Tuning a minibinder against a cold shock domain protein

The starting design is a helical minibinder of 82 residues that lays its first helix across a cold shock domain-containing protein from a Chloroflexota bacterium. All structures and outcomes here are computed predictions, and none comes from an assay.

Target sequence: MAKVSDRYLTCRTCGNTFLYTVRAQRADRLAQRPQPAQCPGCLALDTLTVRHAGTLTRYNRSRGFGFIRDDDGQTVFVHASELGARRGMAPTMGTRLTYYVEQSERGPRACGVRPEEH

Starting binder: SDEMEDLKAEARYIATNRGPDAIFPSIDELVAEYAEDPEESRRRIREVLEEDYGDDESEETIERLLDFVMEVVKEEYEYQNQ

The predicted pose of the binder on its target:
Amino acid sequence: MAKVSDRYLTCRTCGNTFLYTVRAQRADRLAQRPQPAQCPGCLALDTLTVRHAGTLTRYNRSRGFGFIRDDDGQTVFVHASELGARRGMAPTMGTRLTYYVEQSERGPRACGVRPEEH
Amino acid sequence: SDEMEDLKAEARYIATNRGPDAIFPSIDELVAEYAEDPEESRRRIREVLEEDYGDDESEETIERLLDFVMEVVKEEYEYQNQ
């Protein structure tokens, strides 16, 4: 079996070296995410500058989470609190939303979620 | 199709999620159960999906989610045993 160890990567934006831990590598592999191209700082800044749009396509009412099909084609996790859902209530499927996408250990997630304006 | 890709993404999330919204035990536990008895593993995972999704989703959708979750479990089993 190949050994897995912490790695240092170079941020494509700022050029700084950052740590890519074994734990992060496993999380990315399990979720089929590519290895990060940006350090956490640059990634966080990108989150603040890009607003996305997408369609709510999945929702688990019992656990209070859902998924947005981003117009760019990716699937983005959203917690019920971002949708204004009350306990046990489901939001309307197919609703158009705008949001920022933040990166987390569990993948990209929507924040600052609002209905898309006409 | 977009619908199938959405279900695959959801299945992968729920199979590997370790947060407070988890519906399954850890992926390592799922793999261990699969290694011991794949048919029993599938049955137990179906029970969880029926409990969690049964009020909101068709049996067809639940069956598709089950298939995709089993794919994730099998992939990890094979990875751990190479």

At the centre of the interface, the binder's Tyr13 rests on an aromatic patch formed by the target's Phe65, Phe67 and Phe77. Around it, acidic binder side chains pair with the target's Arg26, Arg29, Arg58, Arg61, Arg63 and Arg69. Each trial makes one or more substitutions in the parent sequence, meaning the best design so far, and is judged against it.

Trial 1 makes Thr16→Ala in the binder's first helix, where the threonine leans on the target's Leu30. Once alanine is in the sequence, predicted affinity is far lower. The variant has no reliable modelled placement, so its contacts cannot be read. Alanine may simply be too small to keep up the packing against the leucine.

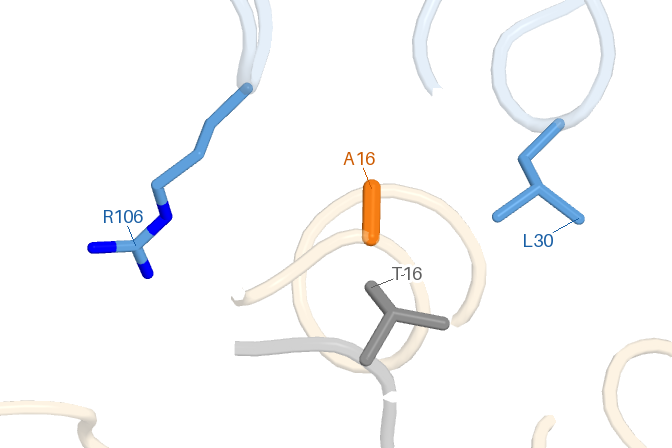
Thr16→Ala near target Leu30 and Arg106, with the old side chain in gray, the new one in orange and target residues in blue. These views use one predicted model apiece and draw its polar contacts as dashes; some don't hold up in repeat predictions, and the text doesn't count them.

Trial 2 combines Leu7→Tyr/Glu10→Asp/Tyr79→Trp. Binder Leu7 lies against target Arg58, binder Glu10 forms a salt bridge with that arginine and touches target Phe67, and binder Tyr79 rests on target Arg29. Together, the substitutions give what is predicted to be a much poorer binder than the parent sequence. No convincing complex emerges. Disturbed packing around Arg58 is a plausible cause, but this trial cannot single out any substitution.

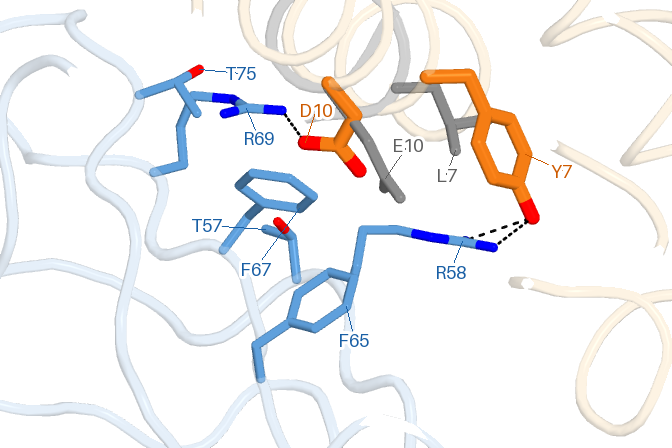
Glu10→Asp and Leu7→Tyr, with target residues including Arg58 and Phe67.

Trial 3 is Asp52→Glu in the third helix. The aspartate hydrogen bonds to the target's Asn60 and Ser62 and pairs with its Arg63. Taken alone, this variant is expected to bind less tightly than the parent sequence. Glutamate keeps the salt bridge and a bond to Ser62, and lies along Arg63, but the bond to Asn60 and the backbone bond to Ser62 are gone. Since the charge is unchanged, the extra methylene probably spoils the fit to this target loop.

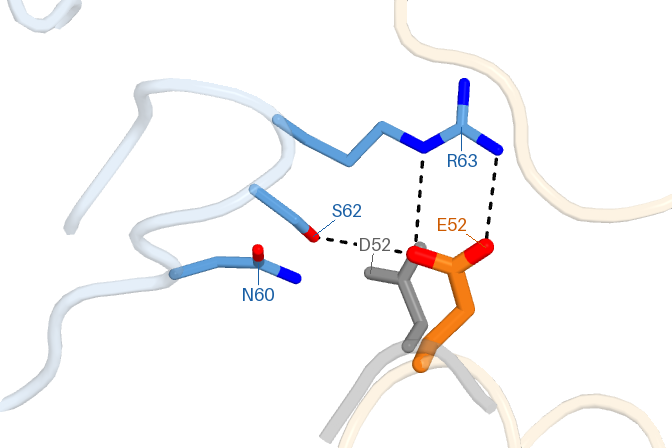
Asp52→Glu beside target Asn60, Ser62 and Arg63.

Trial 4 makes Asp56→Asn, also in the third helix, where the aspartate sits against target Arg61 in a salt bridge. With asparagine, the modelled binder holds the target less firmly. A hydrogen bond replaces the salt bridge, and binder Asp52 loses its bond to target Asn60. Asparagine is nearly the same shape as aspartate, which suggests that the charge matters here.

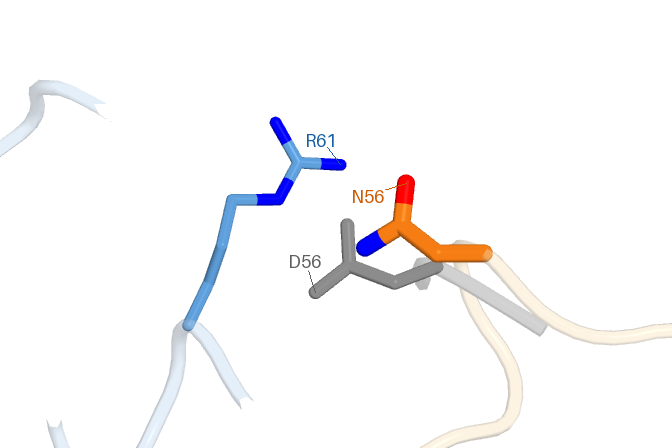
Asp56→Asn beside target Arg61.

Trial 5 brings Asp6→Gln/Glu10→Leu/Glu57→Pro. Binder Asp6 hydrogen bonds to target Thr57 and pairs with target Arg69, while both glutamates pair with target Arg58. The result is predicted to be a far looser binder than the parent sequence, and it settles into no dependable position. Removing acids that face arginines could account for this, as could proline's constraint on the backbone, but the effects cannot be separated.

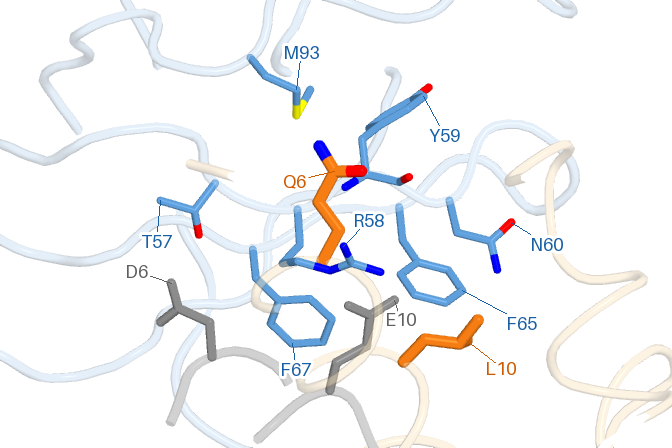
Asp6→Gln and Glu10→Leu laid onto the earlier design's pose, near target Thr57, Arg58 and Phe67.

Trial 6 is Tyr13→Glu, at the residue that covers the target's Phe65, Phe67 and Phe77. Once glutamate is in place, computed affinity drops sharply, and the binder's position becomes uncertain. Exposed phenylalanines offer a flat, nonpolar surface that suits another ring. A carboxylate would likely cover little of it and pay a price for shedding water.

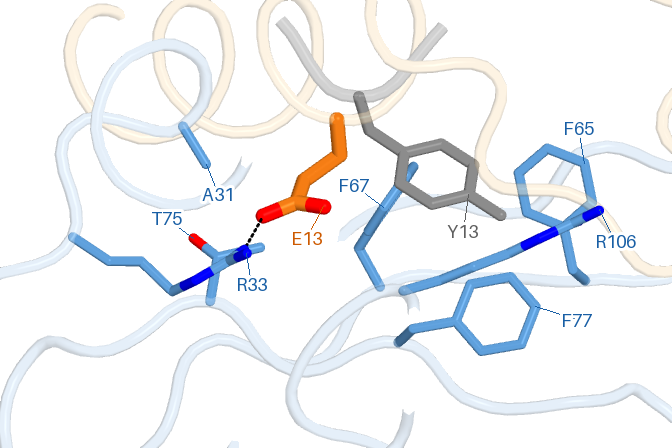
Tyr13→Glu among target residues including Phe65, Phe67 and Phe77.

Trial 7 makes Leu7→Phe, where the leucine lies against target Arg58. Phenylalanine here makes for a much poorer predicted binder than the parent sequence, with no trustworthy structure to inspect. Aromatic rings can stack on arginine, but this spot may lack room for one. That reading also fits trial 2, which included a tyrosine at this position.

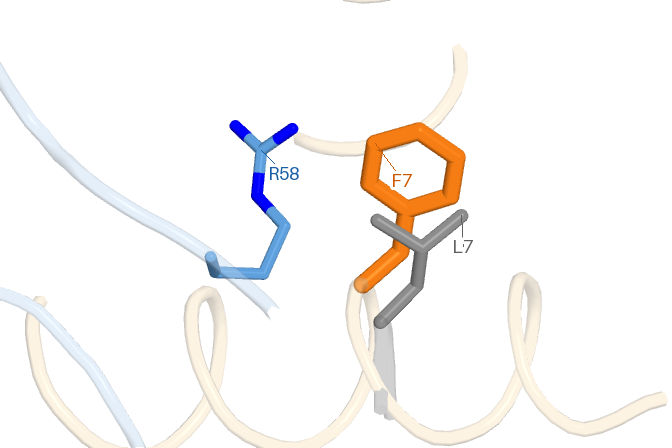
Leu7→Phe beside target Arg58.

Trial 8 tries Asp56→Ile, again replacing the acid that pairs with target Arg61. On its own, this variant is expected to bind less tightly than the parent sequence. Isoleucine nestles against the target's Asn60 and Arg61, but the salt bridge goes, along with the hydrogen bonds from binder Asp52 to target Asn60 and Ser62. With both a polar and a greasy neutral residue falling short, the missing charge is the likeliest common cause.

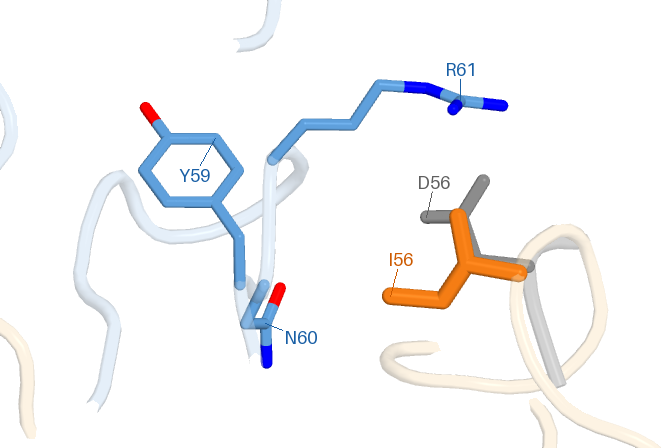
Asp56→Ile near target Tyr59, Asn60 and Arg61.

Trial 9 is Glu57→Tyr, in the loop after the third helix, where the glutamate forms a salt bridge with target Arg58. With tyrosine, the binder is predicted to hold the target far less firmly, and no clear binding arrangement appears. The arginine seems to need an acidic partner here, which the proline in trial 5 could not supply either.

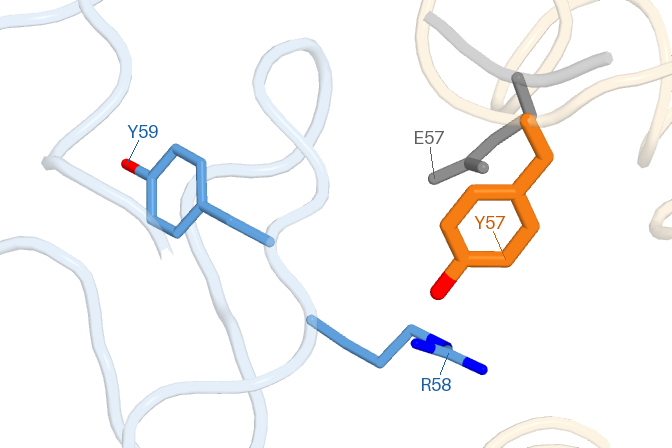
Glu57→Tyr near target Arg58 and Tyr59.

Trial 10 makes Ile23→Arg in the loop after the first helix, where the isoleucine touches target Arg63. The resulting binder is computed to be about as tight as the parent sequence, which stays as it is. The new arginine puts a positive charge close to Arg63. Binder Ile14 and Asp21 leave target Phe65, and binder Asp52 loses its bond to target Asn60. Meanwhile, binder Asn17 and Gly19 gain backbone hydrogen bonds to target Arg106, perhaps offsetting those costs.

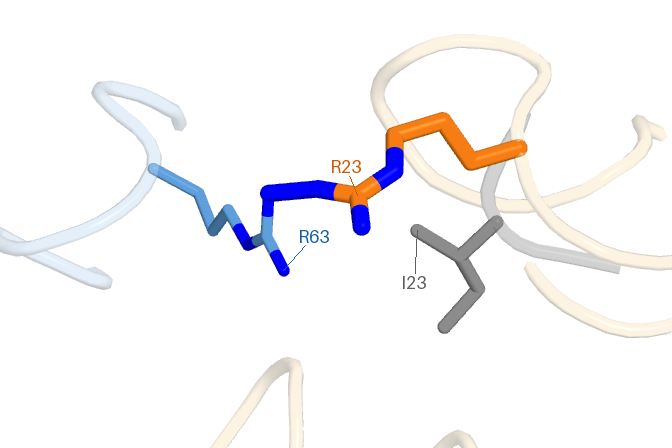
Ile23→Arg beside target Arg63, with the old binder laid onto the new pose.

Trial 11 is Arg18→Tyr in the same loop, where the binder's arginine sits near target Arg26. Once tyrosine is in the sequence, predicted affinity is higher, and this variant becomes the parent sequence. Binder Tyr18 hydrogen bonds through its backbone to target Arg106, and neighbouring Asn17 settles against the same arginine, although binder Asp21 leaves target Phe65. Because the new bond uses the backbone, the gain may owe more to relieved charge repulsion and a better seated loop than to the ring itself.

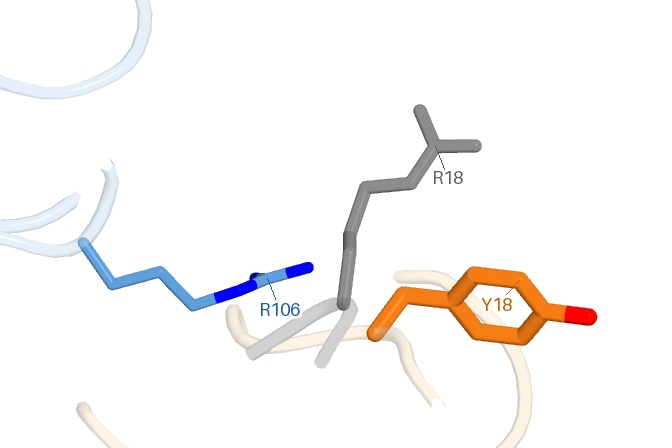
Arg18→Tyr beside target Arg106.

Trial 12 combines Asp2→Ile/Tyr13→Trp/Ile27→Thr. The backbone of binder Asp2 hydrogen bonds to target Arg69, binder Tyr13 covers the phenylalanine patch, and binder Ile27 only grazes the target's Arg26 and Leu30. This set yields a much poorer predicted binder than the parent sequence. The new isoleucine scarcely reaches Arg69, the tryptophan meets target Phe67 and Phe77 but misses Phe65, and the threonine stays at the margin. Binder Asp6, Leu7 and Asn17 lose contacts with target Thr57, Arg58 and Arg106, respectively, while binder Asp21 and Ile23 gain them with target Arg109 and Phe65. The first helix may be less well seated, though no single substitution can be blamed.

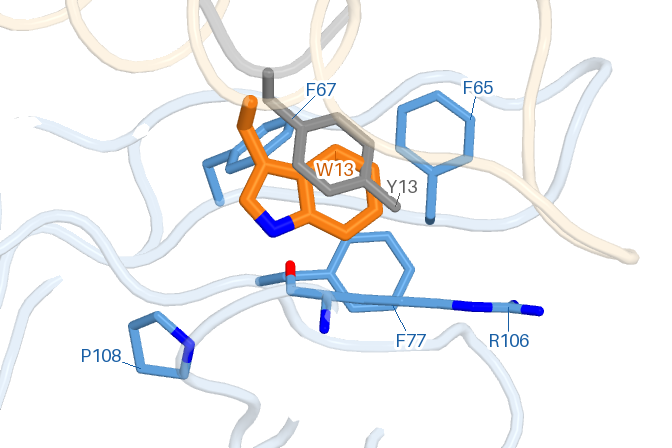
Tyr13→Trp with target Phe65, Phe67, Phe77, Arg106 and Pro108.

Trial 13 combines Asp2→Ile/Tyr13→Trp/Glu40→Ala. As before, the aspartate contacts target Arg69 and the tyrosine the phenylalanine patch, while binder Glu40, in the third helix, has no lasting contact with the target. This variant is expected to bind more tightly than the parent sequence, and all three substitutions are carried forward. Binder Ile2 now rests on target Arg69, and binder Trp13 spans the whole patch. Binder Tyr18 takes over from Asn17 in packing against target Arg106, and binder Asp6 loses its bond to target Thr57. Fuller coverage by the larger ring could help, but the contacts do not explain why the shared substitutions sit so differently than in trial 12.

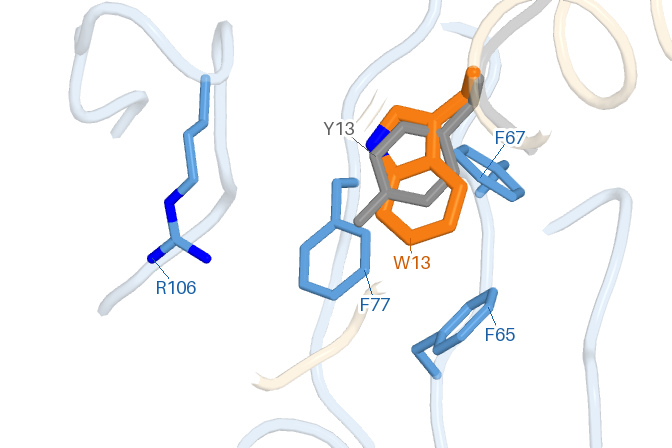
Tyr13→Trp with target Phe65, Phe67, Phe77 and Arg106.

Trial 14 makes Ile27→Thr alone, at the second-helix position that brushes the target's Arg26 and Leu30. With threonine, the modelled binder holds the target about as firmly, and the parent sequence keeps its isoleucine. The contact stays marginal, so threonine alone seems an unlikely explanation for trial 12. This variant differs from that one only by Glu40→Ala, which points to an indirect effect of binder position 40 or to some sensitivity in the prediction.

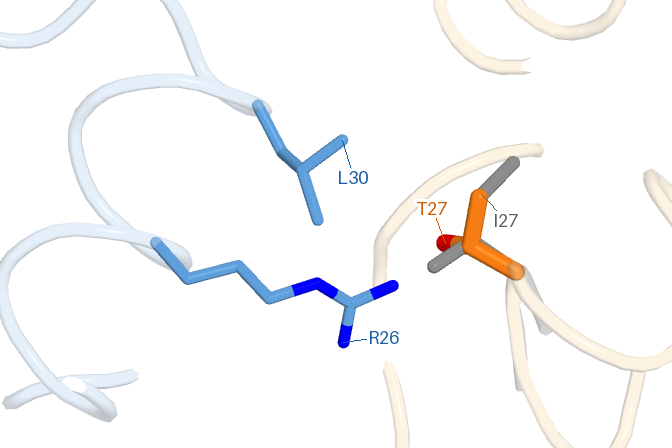
Ile27→Thr near target Arg26 and Leu30.

Trial 15 is Glu57→Asp, shortening the loop acid that pairs with target Arg58. The result is predicted to be a tighter binder, and it becomes the parent sequence. Aspartate keeps the salt bridge, while binder Tyr53 loses a hydrogen bond to target Asn60, so the contacts alone do not explain the gain. A shorter side chain may give up less freedom on binding while retaining the charge that tyrosine and proline lack.

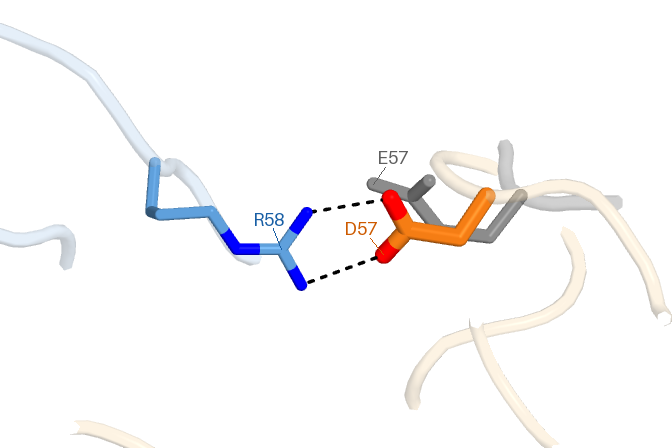
Glu57→Asp beside target Arg58.

Trial 16 is Glu10→Asp, shortening the first-helix acid that pairs with target Arg58 and touches target Phe67. Once this aspartate is in the sequence, predicted affinity is far lower, so the glutamate stays. Aspartate keeps the same partners, but binder Ile2, Leu7 and Ala9 lose their packing against target Arg69, Arg58 and Thr75, respectively. The helix may have to shift for the shorter acid to reach. A need for glutamate here would also fit trials 2 and 5, which both replaced it.

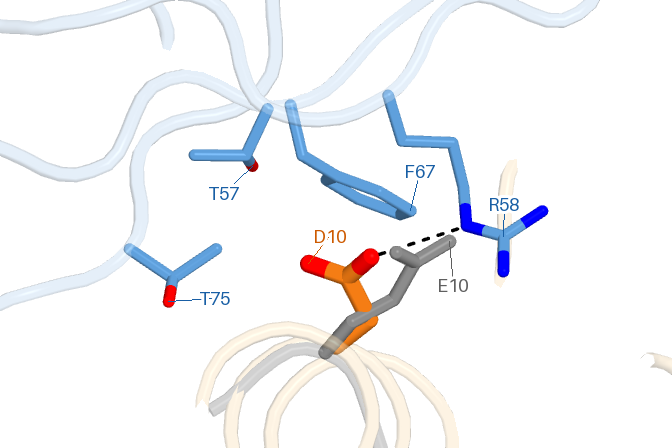
Glu10→Asp near target Thr57, Arg58, Phe67 and Thr75.

The best design overall is the one from trial 15, carrying Asp2→Ile/Tyr13→Trp/Arg18→Tyr/Glu40→Ala/Glu57→Asp. It is predicted to bind far better than the starting design, and its interface is modelled with confidence.

Final binder: SIEMEDLKAEARWIATNYGPDAIFPSIDELVAEYAEDPEASRRRIREVLEEDYGDDDSEETIERLLDFVMEVVKEEYEYQNQ

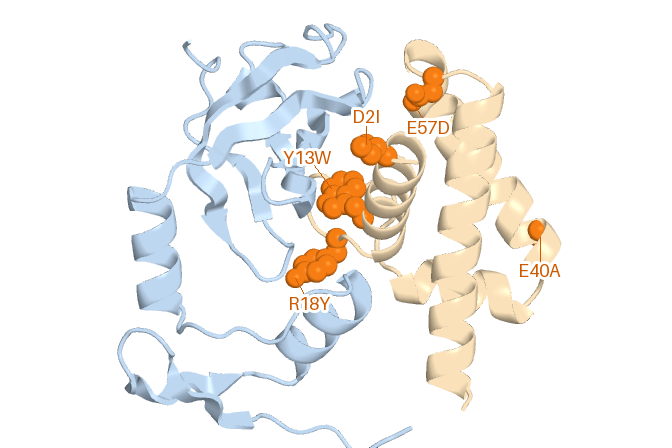
The whole final complex, with the target in pale blue, the binder in pale orange and the side chains that differ from the start as orange spheres.

Against this target, the predictions favor an aromatic centre surrounded by acids of the appropriate length. Binder position 13 needs a ring over the target's Phe65, Phe67 and Phe77. The best design uses tryptophan, though that substitution was never tested alone. Along the same helix, the predictions favor Leu7 and Glu10 against target Arg58, and Thr16 against target Leu30. Aspartate is preferred at binder positions 52, 56 and 57, facing the target's Arg63, Arg61 and Arg58, and neutral tyrosine does better than arginine at binder position 18.

The things to avoid in the binder, by the same predictions, are an acid at position 13, a ring at 7, trimming 16 to alanine and removing the charge at 56 or 57. Aspartate and glutamate should not be treated as interchangeable: even facing the same target arginine, binder position 10 favors the longer acid and position 57 the shorter.